# Editing a nanobody against sea urchin SUMO

A phenylalanine, the only aromatic residue of the site, sits on a strand beside a helix rich in charged side chains. This surface belongs to the small ubiquitin-related modifier (SUMO) of Euechinoidea, a group of sea urchins, and the binder is a nanobody. All structures and binding effects here are inferred by computation, and none is measured.

Target sequence: MTTEHKEVKPSNEHVQLKVTGDDGSTISFKIRRRTKLAKLMDAYREKQGLRGQLRFRYDGQPVNEDDTPESLEMEDEDQLEAYQEQTGGRG

Starting nanobody: QVQLQESGGGLVQAGGSLRLSCATSTHTFSLYSLAWFRQAPGKEREFVAVLFVDVGFTDYANSVKNRFTISRDNAKNTVYLQMNSLKPEDTAVYYCAARSESGYGALDESYYNWGQGTQVTVSS

Residues are numbered sequentially along each chain, not by an antibody scheme. Every edit is in the binder, and each candidate is built from and compared with the reference, the best design so far. The first reference is the starting nanobody, which cannot be placed on the target with confidence.

## The CDR2 and CDR3 loops

Problem. What does F57Y, which adds a hydroxyl to a CDR2 ring, do?

Solution. The candidate ranks about level, and the reference stays. Tyr57 is modelled against the target's Ile27, Phe29 and Lys47, a sensible place for an aromatic ring, but the start offers no reliable contacts for comparison.

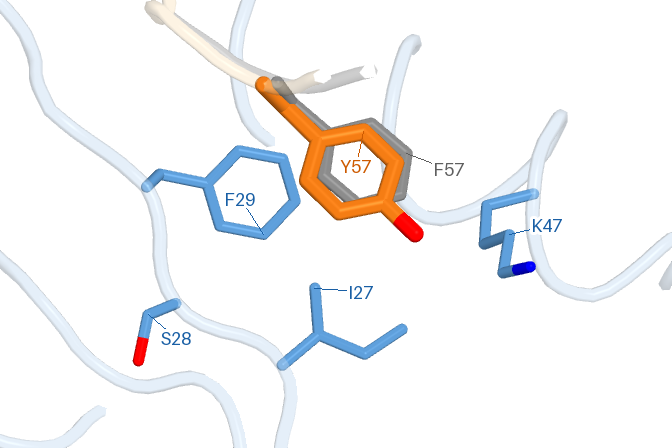
F57Y near target Ile27, Phe29 and Lys47, with the old side chain gray, the new one orange and the target's residues blue. These views use one predicted model apiece and draw its polar contacts as dashes; only those that persist from model to model count as bonds in the text.

Problem. How does the same substitution fare elsewhere in CDR2, as F52Y?

Solution. It comes out behind in the prediction. Neither version has a dependable placement, so contacts cannot explain the drop.

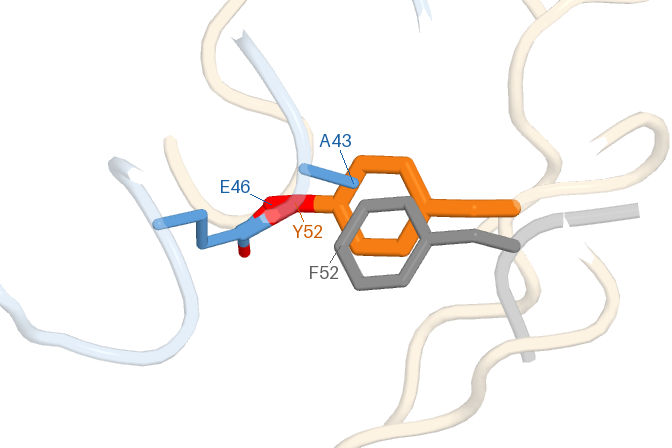
F52Y near target Ala43 and Glu46.

Problem. What follows when D54R reverses a charge in CDR2?

Solution. This candidate ranks worse. A short acid becomes a long base, but with both complexes uncertain, the loss cannot be tied to any target residue.

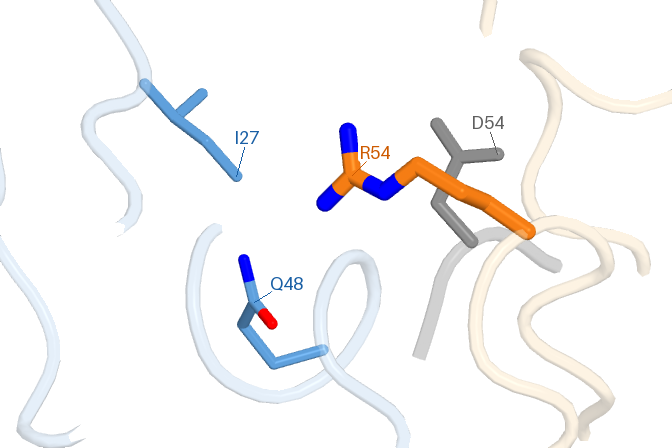
D54R near target Ile27 and Gln48, with the old binder laid onto the new pose.

Problem. How does F52I, trading a CDR2 ring for a branched aliphatic chain, compare?

Solution. The ranking hardly moves, and the edit is not kept. The placement remains uncertain, so the tie says little about this position.

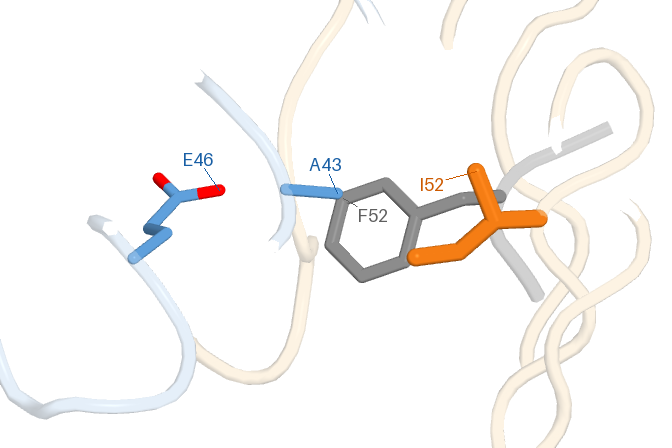
F52I near target Ala43 and Glu46.

Problem. What happens when S102I makes a small polar CDR3 residue hydrophobic?

Solution. The prediction puts it behind the start. A hydroxyl is lost and bulk is added, but there is again no trustworthy complex in which to judge either change.

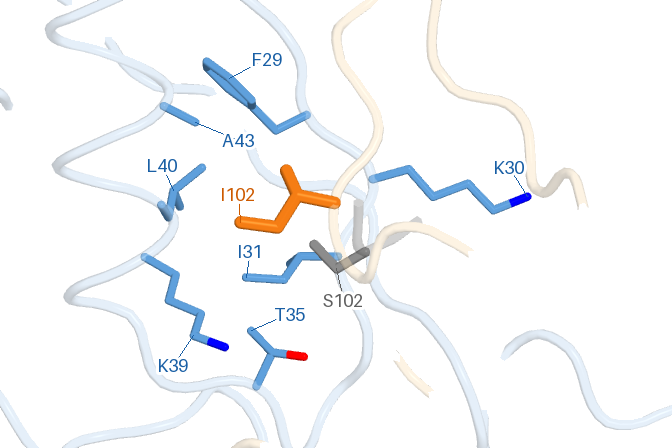
S102I near target Phe29, Ile31, Lys39 and Leu40, with the old binder laid onto the new pose.

## The face of the helix

Problem. What is the effect of Y32F, which removes a hydroxyl from CDR1?

Solution. The candidate ranks better and becomes the reference. The binder now has a credible placement, with Phe32 resting against Asp42 and Ala43 of the target's helix. A plain ring may suit this spot because it can cover alanine and the carbon portion of aspartate without a hydroxyl to accommodate.

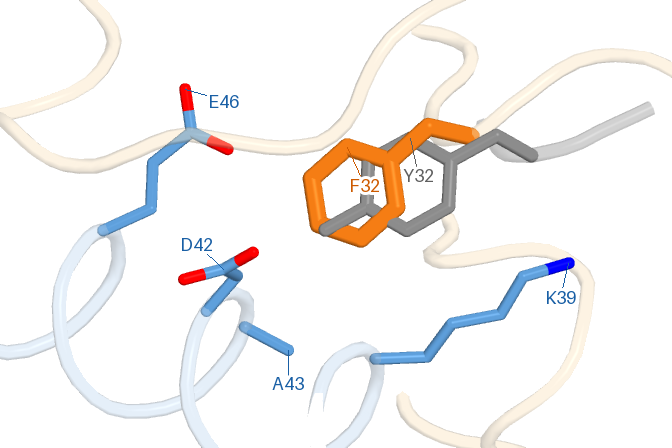
Y32F near target Lys39, Asp42, Ala43 and Glu46.

Problem. With Phe32 in place, how does F52Y fare in CDR2?

Solution. It comes out ahead in the prediction and is carried forward. Phe52 lies against the target's Ala43 and Glu46; Tyr52 keeps both contacts and adds a hydrogen bond to Glu46. The same edit ranked worse in the starting nanobody, which suggests that the hydroxyl helps only once the binder is seated with an acceptor in reach.

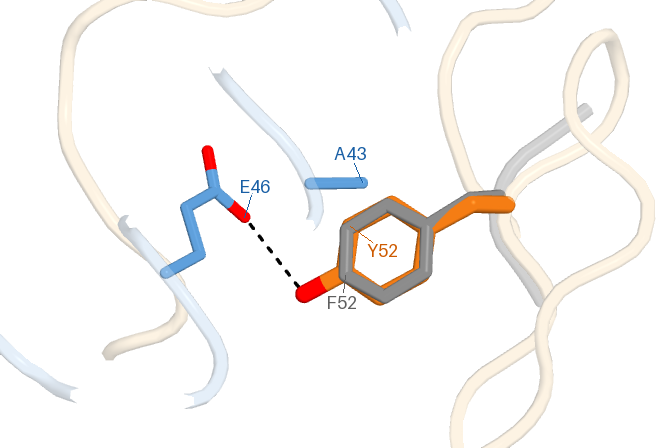
F52Y near target Ala43 and Glu46.

## The strand and its surroundings

Problem. What does G56A, a single added methyl group in CDR2, do?

Solution. It ranks far worse. Gly56 makes a backbone-to-backbone hydrogen bond with the target's Lys30, whereas the alanine candidate loses its reliable placement altogether. The loop may be sensitive here, though this result does not show that only glycine fits.

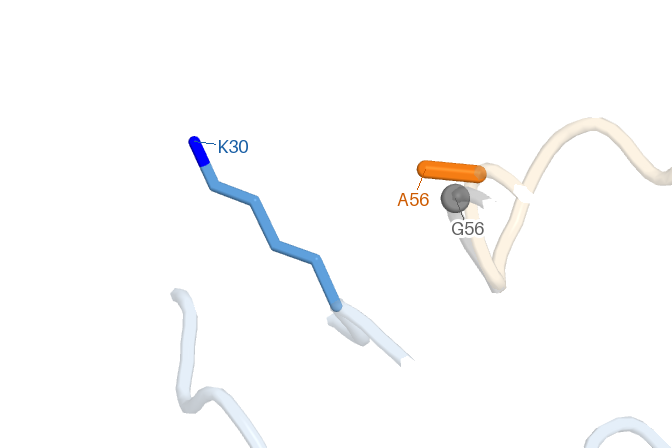
G56A near target Lys30.

Problem. How do F29S in CDR1 and F57Y in CDR2 perform together?

Solution. The pair ranks better, and both edits enter the reference. Binder position 29 has no lasting target contact as either phenylalanine or serine. Tyr57, like Phe57, sits against the target's Ile27, Phe29 and Lys47. These unchanged contacts do not explain the gain. F57Y alone was neutral in a different background, so neither edit can take the credit.

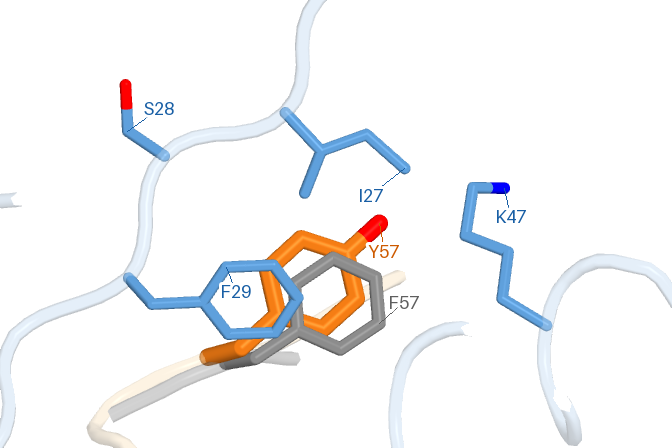
F57Y near target Ile27, Ser28, Phe29 and Lys47.

Problem. What results from combining F32S in CDR1 with V55T in CDR2?

Solution. The candidate falls far behind in the prediction and can no longer be placed confidently. In the reference, Phe32 covers the target's Asp42, Ala43 and Glu46. Val55 nestles among target Phe29, Ile31, Lys39 and Leu40, and its backbone hydrogen-bonds to that of Lys30. Serine removes a ring, while threonine brings a hydroxyl to a largely hydrophobic pocket. Either could be costly, and their effects cannot be separated.

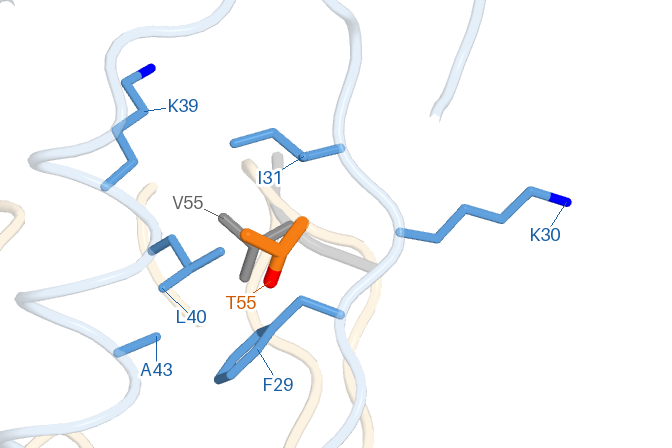
V55T near target Phe29, Ile31, Lys39 and Leu40, with the variant laid onto the earlier design's pose.

Problem. How does G56D, placing an acid in CDR2, compare?

Solution. This one comes out ahead in the prediction and is kept. Gly56's backbone hydrogen bond to target Lys30 gives way to only a glancing contact between Asp56 and that lysine, so contacts do not account for the gain. Charge attraction or a preferred loop shape might favor aspartate over alanine, but no salt bridge appears, and the two were tried in different references.

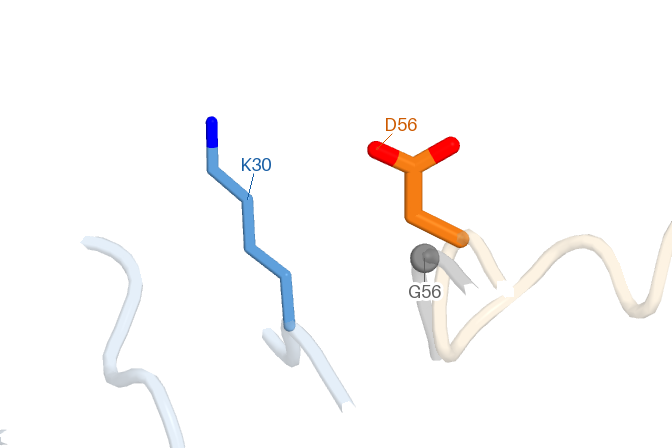
G56D near target Lys30.

## The helix and the neighboring groove

Problem. What happens if Y52F takes the hydroxyl back off this CDR2 ring?

Solution. The candidate ranks worse, so Tyr52 stays. Phenylalanine still meets the target's Ala43 and Glu46 but cannot make the hydrogen bond to Glu46. This reversal supports the inference that the bond matters in the seated binder.

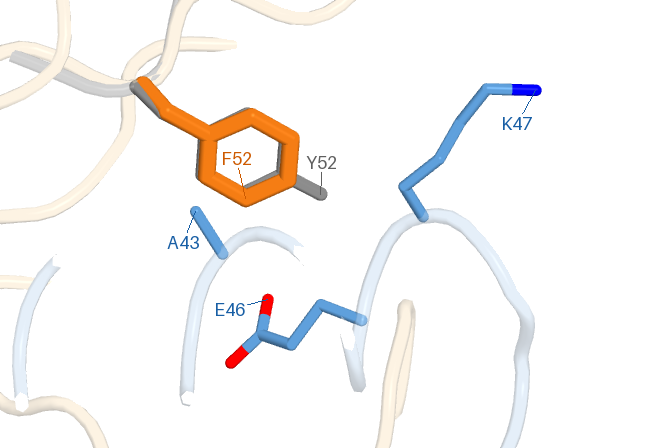
Y52F near target Ala43, Glu46 and Lys47.

Problem. What does D59E, lengthening a CDR2 acid by one carbon, do?

Solution. It comes out behind in the prediction. Glu59 retains both the packing and the salt bridge that Asp59 has with target Lys47, but the binder's Tyr52 loses its hydrogen bond to target Glu46. The longer chain may preserve its own ion pair at the expense of a neighbor's geometry.

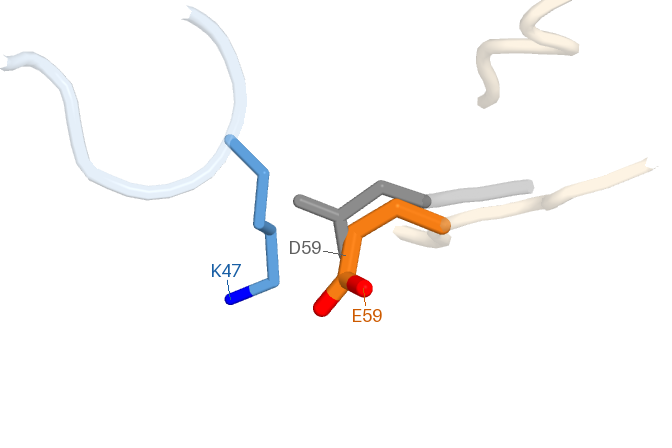
D59E near target Lys47.

Problem. How do V55I in CDR2 and Y104V in CDR3 fare as a pair?

Solution. Together they rank far worse. Ile55 keeps valine's contacts with target Phe29, Ile31, Lys39 and Leu40, along with the backbone bond to Lys30. Tyr104 only grazes target Glu46, and Val104 grazes Arg51 instead. The binder's Asp59 also stops packing against target Lys47. Crowding at 55 or loss of the ring at 104 could be responsible, but neither edit is tested alone.

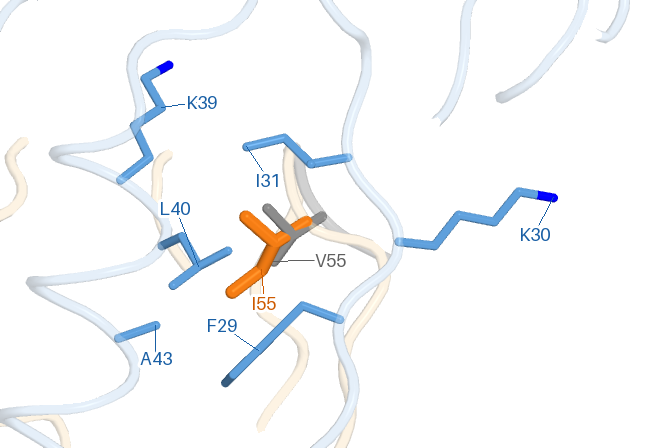
V55I near target Phe29, Ile31, Lys39 and Leu40, with the old binder laid onto the new pose.

Problem. What is the result of Y57W, which enlarges a CDR2 ring?

Solution. The prediction places it far behind. Trp57 touches the same target residues as tyrosine, namely Ile27, Phe29 and Lys47, so the contacts give no clear cause. Since phenylalanine and tyrosine are both accommodated, the double ring may be too large to sit comfortably.

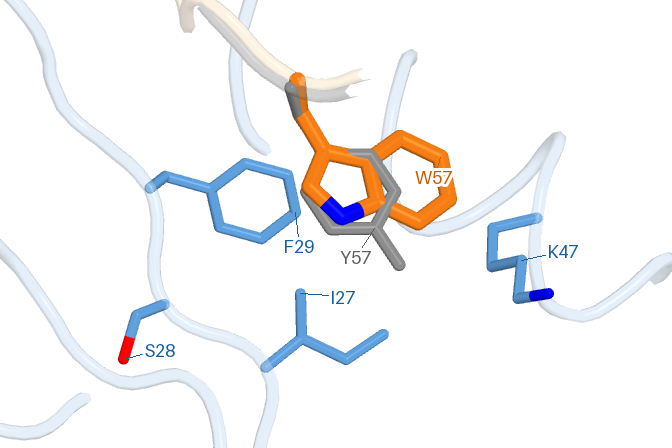
Y57W near target Ile27, Ser28, Phe29 and Lys47.

Problem. How does D59Y, swapping a CDR2 acid for an aromatic residue, compare?

Solution. It ranks about the same, and Asp59 remains. The salt bridge to target Lys47 disappears, Tyr59 leans on Glu46, and the binder shifts. Binder Ser29 and Leu31 gain backbone hydrogen bonds to target Lys39. Binder Phe32 leaves target Asp42 and Glu46 for Ala38, while binder Asp54 loses its packing against Lys39. The new contacts appear to offset the lost ones.

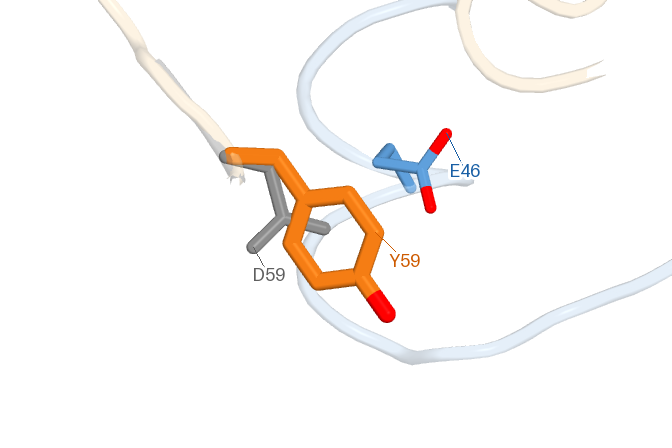
D59Y near target Glu46, with the old binder laid onto the new pose.

Problem. What follows when F32K puts a positive charge in CDR1?

Solution. This candidate ranks far worse. Phe32 lies against target Asp42 and Glu46; Lys32 forms a salt bridge with Asp42 but no longer meets Glu46. Meanwhile the binder's Ser102 loses both its hydrogen bond and its packing with Asp42. The new ion pair apparently cannot repay the loss of the ring and of the serine's contacts.

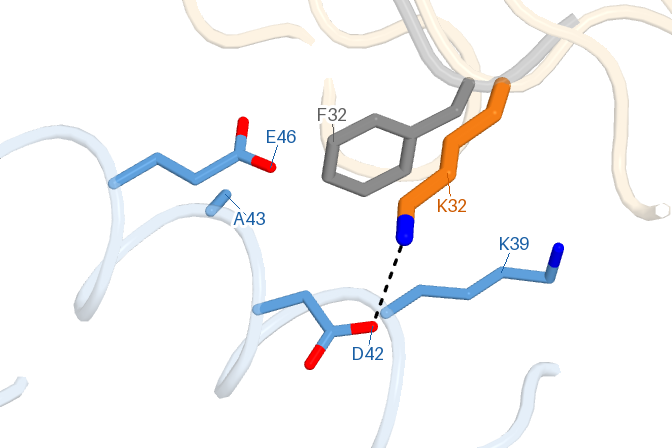
F32K near target Lys39, Asp42, Ala43 and Glu46.

Problem. What does Y52W, another ring enlargement in CDR2, do?

Solution. The two designs come out level in the prediction, and Tyr52 is retained. Trp52 keeps the contacts with target Ala43 and Glu46, still hydrogen-bonds to Glu46, and also reaches Lys47. Its ring NH can presumably stand in for the hydroxyl, while the extra contact brings no evident benefit.

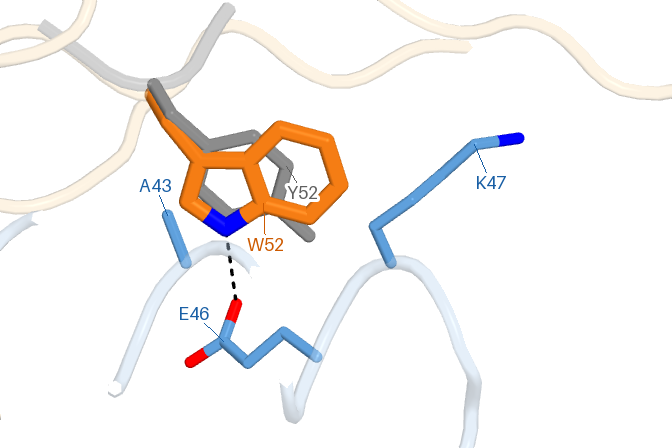
Y52W near target Ala43, Glu46 and Lys47.

## What the target wants

The best design carries F29S, Y32F, F52Y, G56D and F57Y. It ranks far better than the start, and its interface is predicted with moderate confidence.

Final nanobody: QVQLQESGGGLVQAGGSLRLSCATSTHTSSLFSLAWFRQAPGKEREFVAVLYVDVDYTDYANSVKNRFTISRDNAKNTVYLQMNSLKPEDTAVYYCAARSESGYGALDESYYNWGQGTQVTVSS

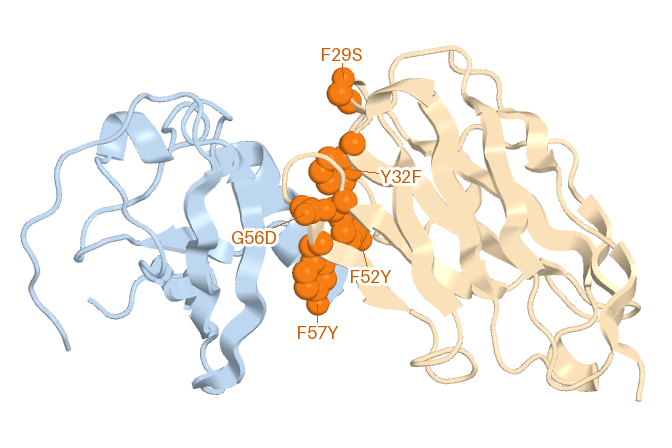
The whole final complex, with the target pale blue, the binder pale orange and the side chains that differ from the start as orange spheres.

The predictions favor a CDR2 loop that bridges strand and helix. Binder Val55 sits among target Phe29, Ile31, Lys39 and Leu40 and pairs its backbone with Lys30; its replacements ranked far worse, though only alongside other edits. Position 57 suits a single aromatic ring against target Ile27, Phe29 and Lys47. Aspartate is favored at 56, for reasons the contacts leave open.

Along the helix, the predictions favor phenylalanine at binder position 32, over target Asp42 and Glu46, and a ring that can donate a hydrogen bond to Glu46 at 52, either tyrosine or tryptophan. Around these, binder Asp54 and Asp59 form salt bridges with target Lys39 and Lys47, although tyrosine at 59 ranks similarly in a shifted pose. From CDR3, Arg99 pairs with target Glu46, Ala106 rests against that same residue, and Ser102 hydrogen-bonds to Asp42.

The predictions disfavor lysine at binder position 32, alanine at 56, tryptophan at 57 and glutamate at 59. More broadly, they argue against extra bulk in the groove and against salt bridges that come at the cost of a neighbor's contacts.